Side-chain substitutions in a minibinder against a PTS EIIB type-2 domain-containing protein

Target sequence: MAGIESKDIHKIVIACDAGMGSSVMLASQVRKQLKGEGIEVVHTPVNSIPGDADVVLCHAGLADRARASAPGVVLVPFQVFIGDPAVTRLIDTIKKGGTVDA

Starting binder, 92 residues: SRKKALFDNLFNIIKDTMLDEFPDERLERRLNVARKKVFRALNRTSKPEDFKREIEKIIYKELPDEKQRKLFLDMVDTMYKDGKLEELLNAN

Modelled complex:
Amino acid sequence: MAGIESKDIHKIVIACDAGMGSSVMLASQVRKQLKGEGIEVVHTPVNSIPGDADVVLCHAGLADRARASAPGVVLVPFQVFIGDPAVTRLIDTIKKGGTVDA
Amino acid sequence: SRKKALFDNLFNIIKDTMLDEFPDERLERRLNVARKKVFRALNRTSKPEDFKREIEKIIYKELPDEKQRKLFLDMVDTMYKDGKLEELLNAN
């Protein structure tokens, strides 16, 4: 299972269905909680994940599409847009300087 | 109260998101007014679908910009679908 060290994370992408305010909300919260870490946080349509994404967050219902769109990227699926444990663990790991696993 | 704390947490998520996308002091003032009205609606409703409808009525009046309304109400819809409005209504 491939992972990425926090020091190598420069861009986190929330992959979504186009035009969803829920992804804007999640990106805003992740960006706020990672303020000062030097990490760009953006949201994109799942079919348009940029090639420079270091970590992709997506709703579990989109995980297969995200894997197809960005093969080999560290993918963190979540179930809920507010308070999801996978998102919390990602943020905590980055703040500690740890390794983010898929 | 736990209900007030949960309400403030959820509303702050909305407010922070709105001001990230639309950094505007006028919007912030409108959101502060909306917060008070939405909290009053919380205290007079019992079902999440009714609370959602009341929020929609308030936001339609308080936010004149269509893009701002759409973003706000998309977030409310997400909270509704994730069960957060029901959790809020059931909090003590």

The site on this EIIB protein comprised a helix (Gly21, Ser22, Val24, Met25, Ser28, Gln29, Arg31 and Lys32), the loop residues Gly19 and Met20 just before it, and a hydrophobic loop of Val80, Phe81 and Ile82. The binder faced it mainly with helices 1 and 4. All structures and binding effects here were computed, not measured. Each variant was made from the best design so far, called the parent, and compared with it.

The first variant changed binder aspartate 20 to glutamate in helix 1 and methionine 75 to isoleucine in helix 4, and it was predicted to bind more strongly than the starting design. Glu20 kept the hydrogen bond to target Ser28 and the salt bridge to Arg31, and also rested against that arginine. Ile75 lay on target Met25, as the methionine had. Binder Asp74 and Asp82 gained hydrogen bonds to the backbones of target Gly21 and Ile82, respectively, while binder Thr78 left Met25. This comparison could not apportion the credit, and both substitutions went into the new parent.

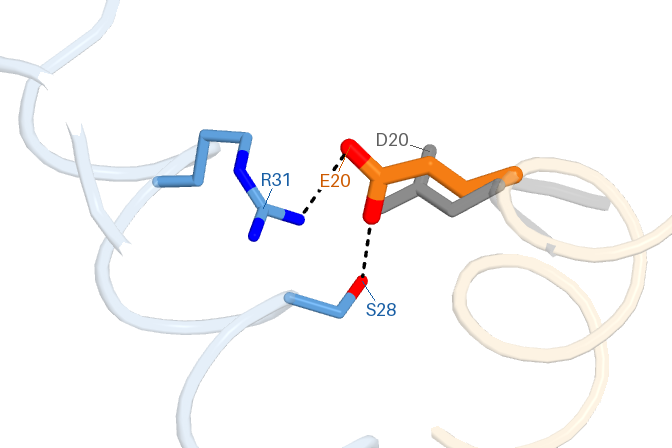
Aspartate 20 to glutamate beside target Ser28 and Arg31, with the old side chain gray, the new one orange and target residues blue. Throughout, dashed lines are the polar contacts of just the one model drawn; the text counts only contacts that most of the models share.

With leucine 71 changed to tryptophan in helix 4, the modelled binding was far worse. The indole touched the same target residues as the leucine, Gly21 and Val24, but the surroundings rearranged. Binder Asp74 gave up its packing against Gly21 and bonded to Ser22, Thr17 left target Ser28, and Asp82 lost its bond to target Ile82. The ring was probably too bulky to sit there without displacing the binder.

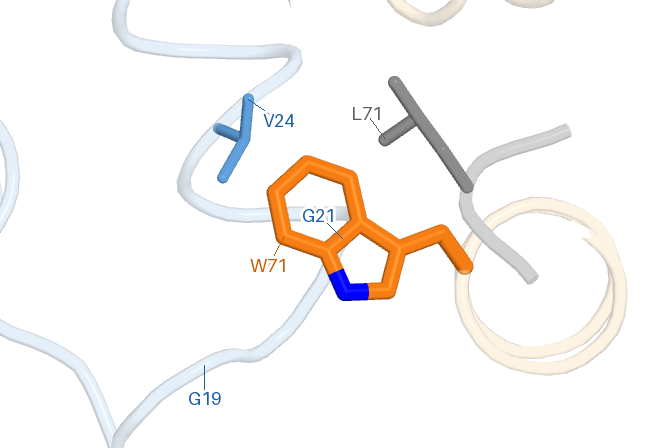
Leucine 71 to tryptophan, with target Gly19, Gly21 and Val24.

The variant combining isoleucine 13 to tyrosine and threonine 78 to leucine was predicted to associate far less readily than the parent. Ile13, in helix 1, had rested on target Met25 and Gln29, and Thr78, in helix 4, on Ser22 and Phe81. The variant could not be placed reliably on the target, so its contacts were unknown. Crowding by either larger side chain was plausible.

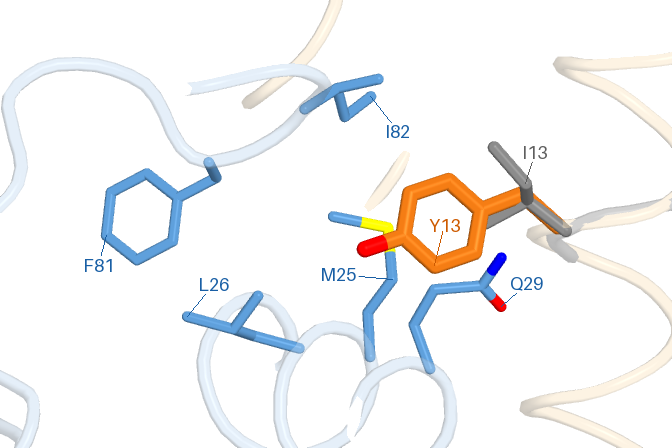
Isoleucine 13 to tyrosine, with target Met25, Leu26, Gln29, Phe81 and Ile82.

Once aspartate 74 was changed to glutamate in helix 4, predicted affinity was essentially unchanged. Either acid sat against target Gly21 and hydrogen-bonded to its backbone, so the extra methylene apparently added nothing. The parent kept its aspartate.

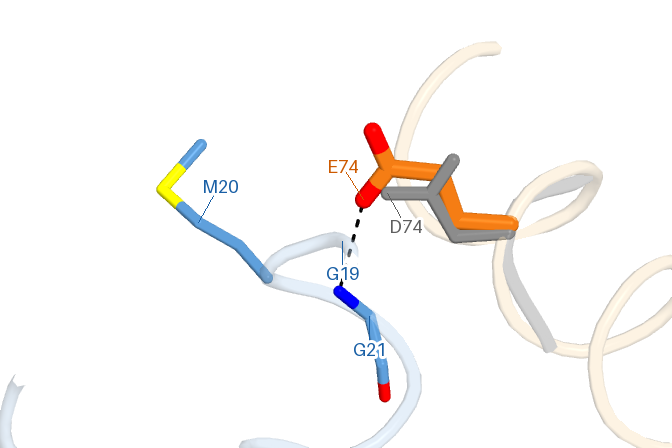
Aspartate 74 to glutamate, with target Gly19, Met20 and Gly21.

Taking leucine 10 to tyrosine in helix 1 made no real difference to computed binding. The leucine had made no consistent contact, whereas the tyrosine reached target Ile82. However, binder Asp82 lost its hydrogen bond to the backbone of that same residue, which may have cancelled any gain. Leu10 stayed.

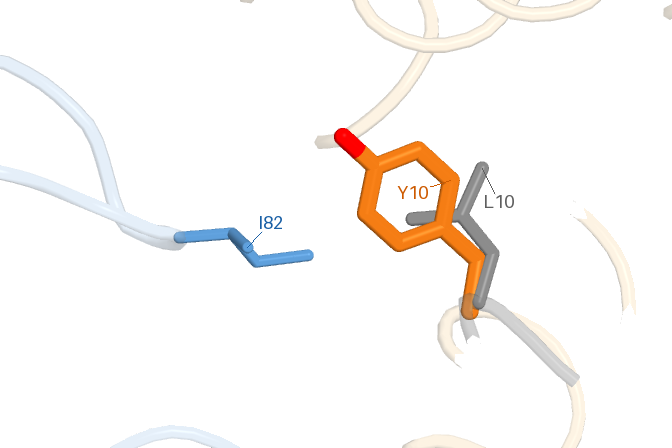
Leucine 10 to tyrosine, with target Ile82.

The aspartate 82 to glutamate variant, altered in helix 4, appeared in the prediction to bind more strongly than the parent. The aspartate had touched target Val80 and hydrogen-bonded to the backbones of Phe81 and Ile82. Glutamate preserved all of this and also lay against Phe81. Its longer chain probably supplied nonpolar contact while the carboxylate still reached the backbone amides. This variant became the parent.

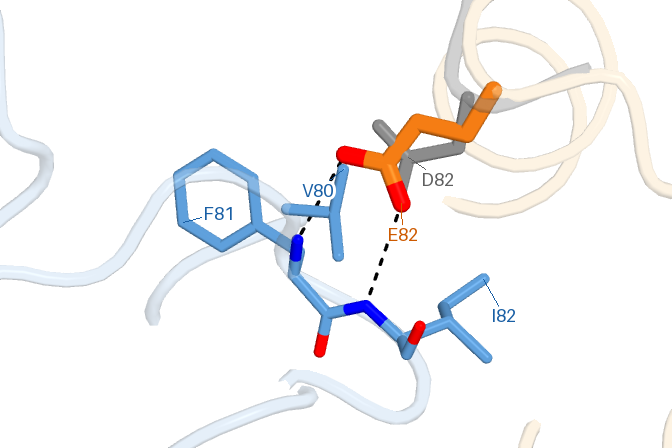
Aspartate 82 to glutamate, with target Val80, Phe81 and Ile82.

With aspartate 74 changed to serine, the target was predicted to be engaged about as well as by the parent. Serine only grazed target Gly21 and Ser22, without the bond to the Gly21 backbone. A hydrogen bond that the parent made from binder Lys70 to the backbone of target Gly19 also disappeared. These bonds evidently contributed little, but with no gain, Asp74 was retained.

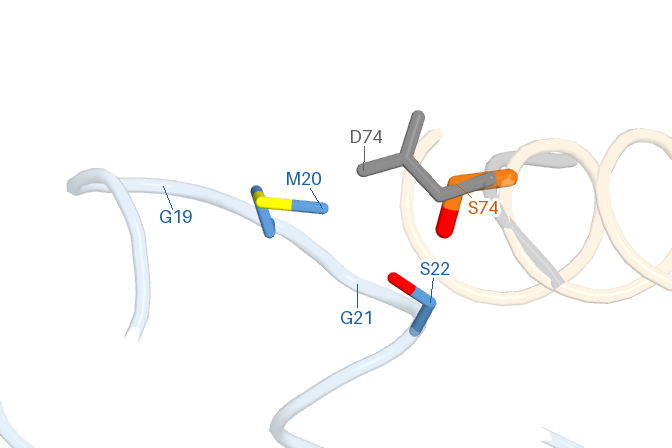
Aspartate 74 to serine, with target Gly19, Met20, Gly21 and Ser22.

Aspartate 74 to glutamate, now on the Glu82 parent, gave a variant expected to associate about as readily as that parent. Again the longer acid reproduced the contact and backbone hydrogen bond with target Gly21, and again it was not adopted.

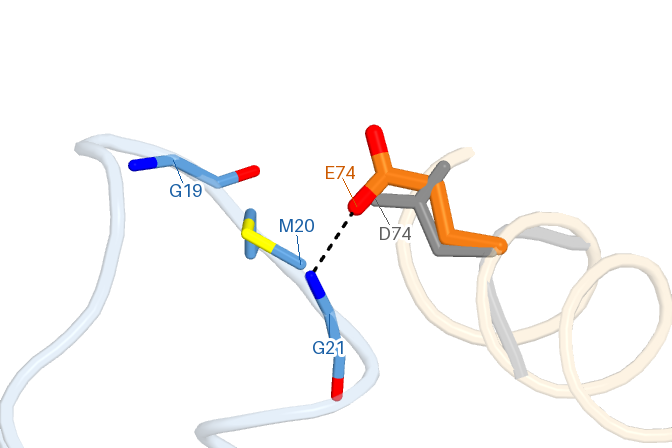
Aspartate 74 to glutamate in the Glu82 background, with target Gly19, Met20 and Gly21.

After isoleucine 13 was changed to histidine, predicted affinity fell. Histidine lost the contact with target Met25 and only brushed Gln29. Binder Glu20 no longer lay against Ser28, though Thr78 gained a hydrogen bond to Ser22. A flat, polar ring was probably a poor replacement for a branched hydrocarbon next to the target's methionine.

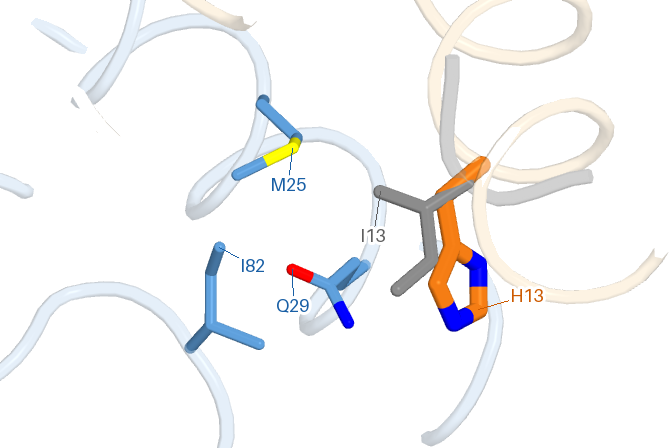
Isoleucine 13 to histidine, with target Met25, Gln29 and Ile82.

Changing glutamate 20 to valine together with leucine 71 to phenylalanine resulted in a predicted loss of binding. Valine could neither hydrogen-bond to target Ser28 nor pair with Arg31, and it made no lasting contact. Phe71 added target Met20 to the leucine's partners, Gly21 and Val24. As with tryptophan there, binder Asp74 bonded to Ser22 and Thr17 left Ser28. The missing acid, the aromatic ring or both could have been responsible.

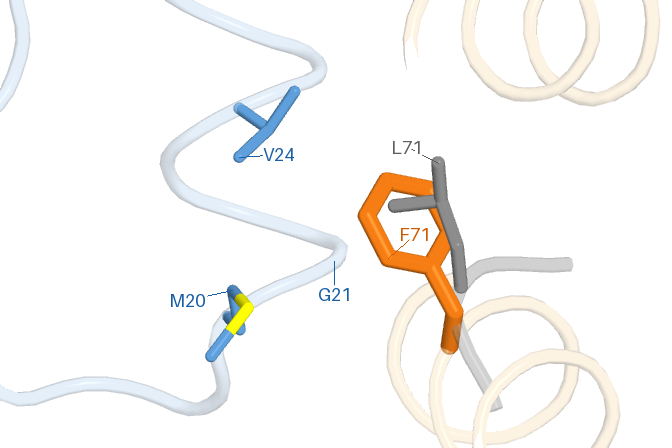
Leucine 71 to phenylalanine, with target Met20, Gly21 and Val24.

The aspartate 74 to tyrosine variant seemed, as modelled, to bind less strongly than the parent. The ring lay against target Met20 and Gly21, but the backbone bonds from binder positions 74 and 70 were gone. Serine had lost those same bonds at no evident cost, so the likelier problem was bulk near the start of the target helix.

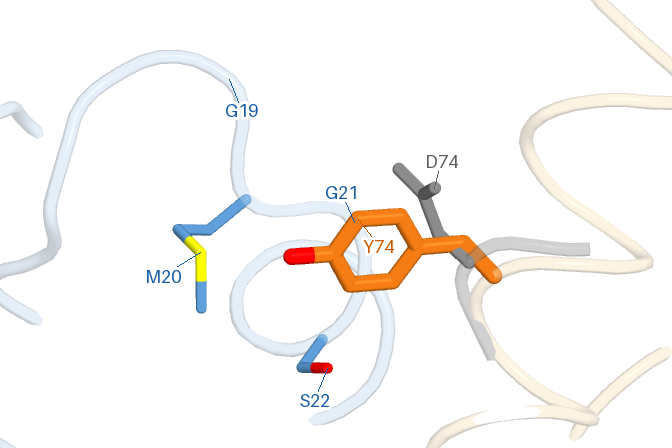
Aspartate 74 to tyrosine, with target Gly19, Met20, Gly21 and Ser22.

With glutamate 21 changed to aspartate in helix 1, computed binding matched the parent's. Either side chain only skimmed target Val24, so shortening it presumably had little to disturb. Glu21 remained.

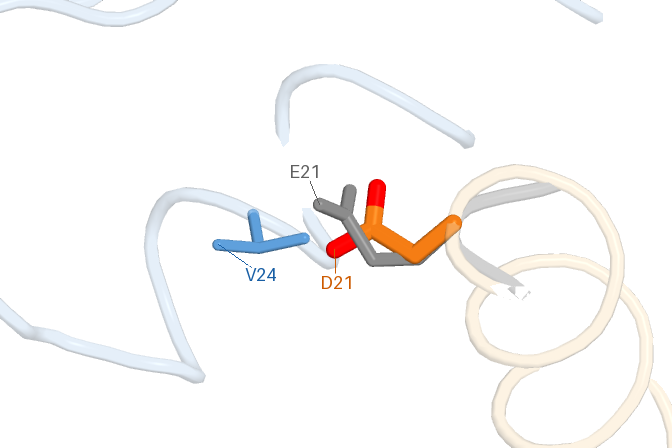
Glutamate 21 to aspartate, with target Val24.

The glutamate 82 to serine variant was predicted to associate less readily than the parent. Serine made only a faint contact with target Ile82, forfeiting the backbone hydrogen bonds and the contact with Val80 and Phe81. Binder Glu20 also stopped resting against Arg31. The hydroxyl could form hydrogen bonds in principle, but was probably too far from the loop.

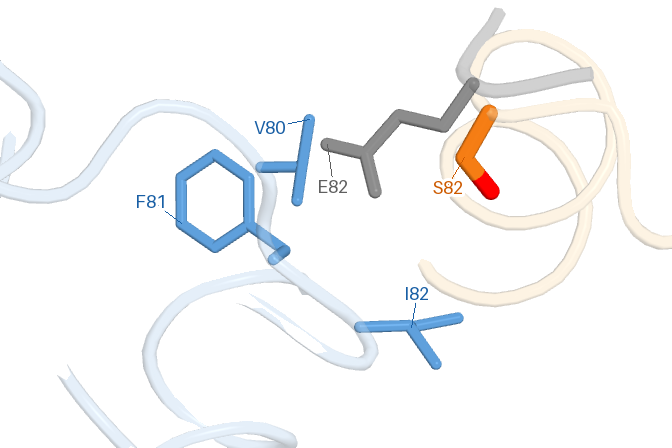
Glutamate 82 to serine, with target Val80, Phe81 and Ile82.

Once lysine 70 was changed to arginine in helix 4, expected affinity stayed about level. Arginine dropped the hydrogen bond to the backbone of target Gly19 and found no regular partner. That agreed with the Ser74 variant in suggesting the bond was dispensable. The parent kept Lys70.

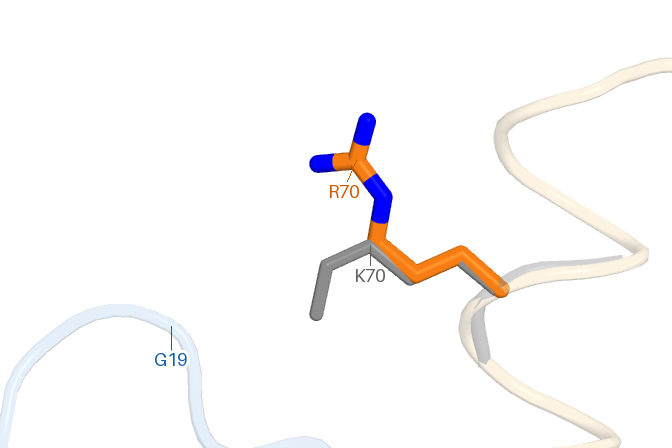
Lysine 70 to arginine, with target Gly19.

Switching glutamate 82 to valine brought a drop in predicted binding. Valine sat against target Ile82, but it left Val80 and Phe81 and had no polar group for the backbone. Although the loop's side chains were hydrophobic, a small hydrophobic partner apparently could not replace the acid.

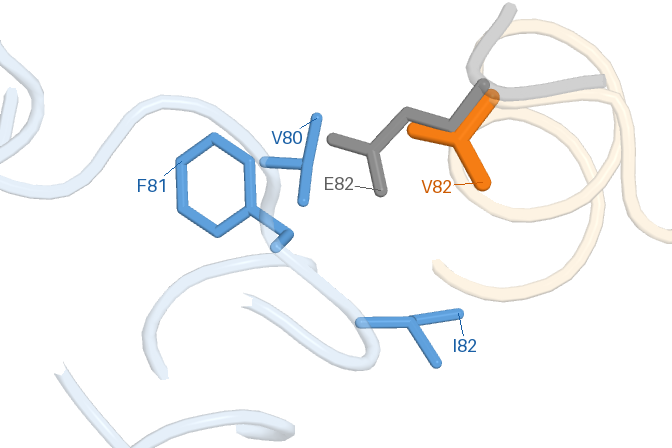
Glutamate 82 to valine, with target Val80, Phe81 and Ile82.

The glutamate 20 to aspartate variant was predicted to bind about as strongly as the parent. Aspartate lost the packing against target Ser28 and Arg31 but kept the hydrogen bond and salt bridge, so chain length seemed unimportant. Because this undid half of the first variant, it suggested that Ile75 had supplied that earlier gain, although the background now included Glu82. Glu20 was retained.

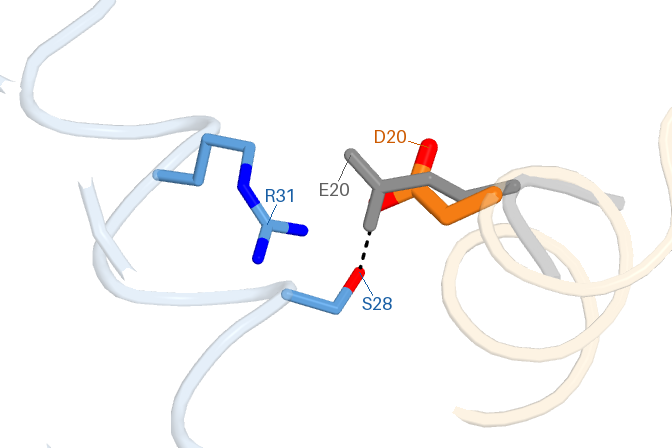
Glutamate 20 to aspartate, with target Ser28 and Arg31.

With isoleucine 13 changed to serine and glutamate 20 to histidine, the target was engaged less well in the prediction. Ser13 lost target Met25 and only just reached Gln29. His20 brushed Arg31, with no salt bridge and no bond to Ser28. Both hydrophobic and polar contacts had gone from helix 1, and their shares of the loss could not be separated.

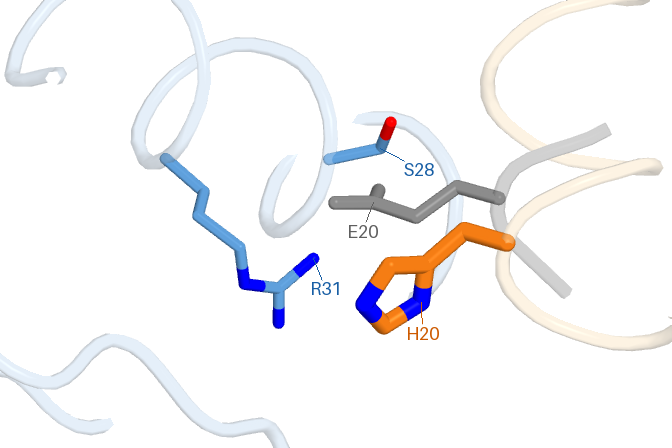
Glutamate 20 to histidine, with target Ser28 and Arg31.

The glutamate 82 to arginine variant was expected to associate less readily than the parent. Arginine touched target Val80 and Ile82 and bonded to the Ile82 backbone, but lost Phe81 entirely. Binder Thr78 shifted from Phe81 to Ile82, which binder Met79 no longer touched. New hydrogen bonds from binder Thr17 to target Ser28 and from Glu21 to His43 did not compensate. Length alone was evidently insufficient, perhaps because the loop's amides needed a hydrogen-bond acceptor.

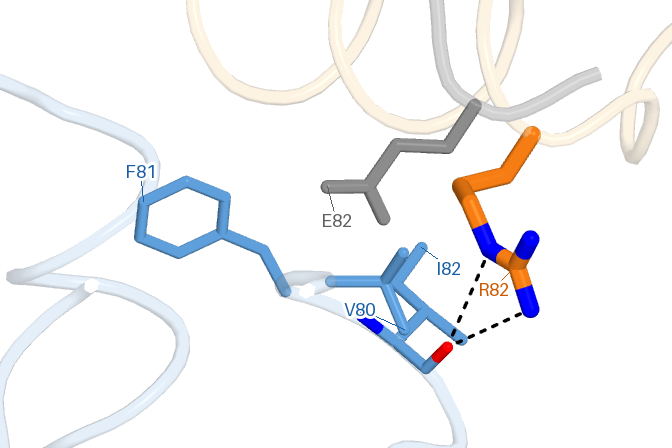
Glutamate 82 to arginine, with target Val80, Phe81 and Ile82.

Once glutamate 82 was changed to alanine, computed affinity was lower. The methyl group only grazed target Ile82, and the backbone bonds vanished. As with arginine, binder Met79 left Ile82 and Glu20 stopped resting against Arg31, while Thr17 and Glu21 gained the same hydrogen bonds. Such similar shifts from very different side chains suggested that the glutamate helped hold the binder in position.

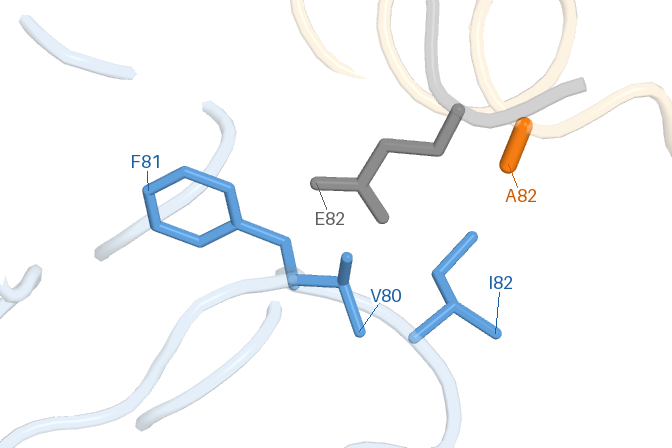
Glutamate 82 to alanine, with target Val80, Phe81 and Ile82.

The best design overall carried aspartate 20 to glutamate, methionine 75 to isoleucine and aspartate 82 to glutamate. It was predicted to bind far better than the starting design, with a confidently modelled interface.

Final sequence: SRKKALFDNLFNIIKDTMLEEFPDERLERRLNVARKKVFRALNRTSKPEDFKREIEKIIYKELPDEKQRKLFLDIVDTMYKEGKLEELLNAN

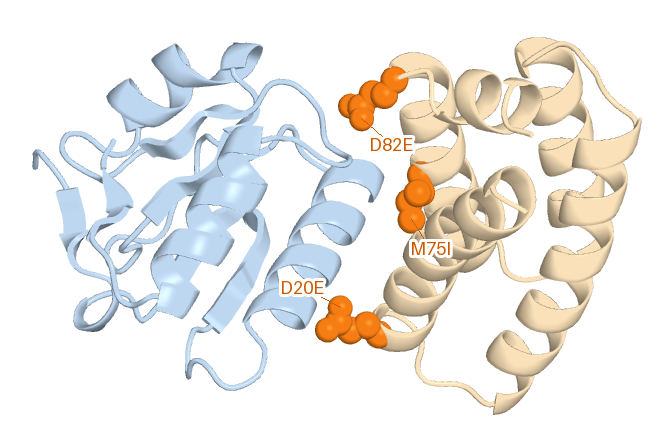
The whole final complex, with the target pale blue, the binder pale orange and the side chains that differ from the start as orange spheres.

For this target, the predictions most clearly favored glutamate at binder position 82, bonded to the backbones of target Phe81 and Ile82 and lying against Val80 and Phe81. Aspartate was less favorable, and serine, valine, arginine and alanine all fell short of glutamate. Around target Met25 and Val24, they favored aliphatic side chains: isoleucine at 13, leucine at 71 and, on less direct evidence, isoleucine at 75. Either acid served at 20, facing target Ser28 and Arg31, though it was only ever removed alongside another substitution. Binder Asp16 paired with target Lys32, and Thr17, Thr78, Met79 and Lys84 added packing, but none was tested alone.

Positions 10, 21 and 70 tolerated the substitutions tried, and 74 accepted either acid or serine. The predictions argued against histidine at 13, against giving up the glutamate at 82, and against large aromatic rings at 71 or 74, where the binder met target Gly21.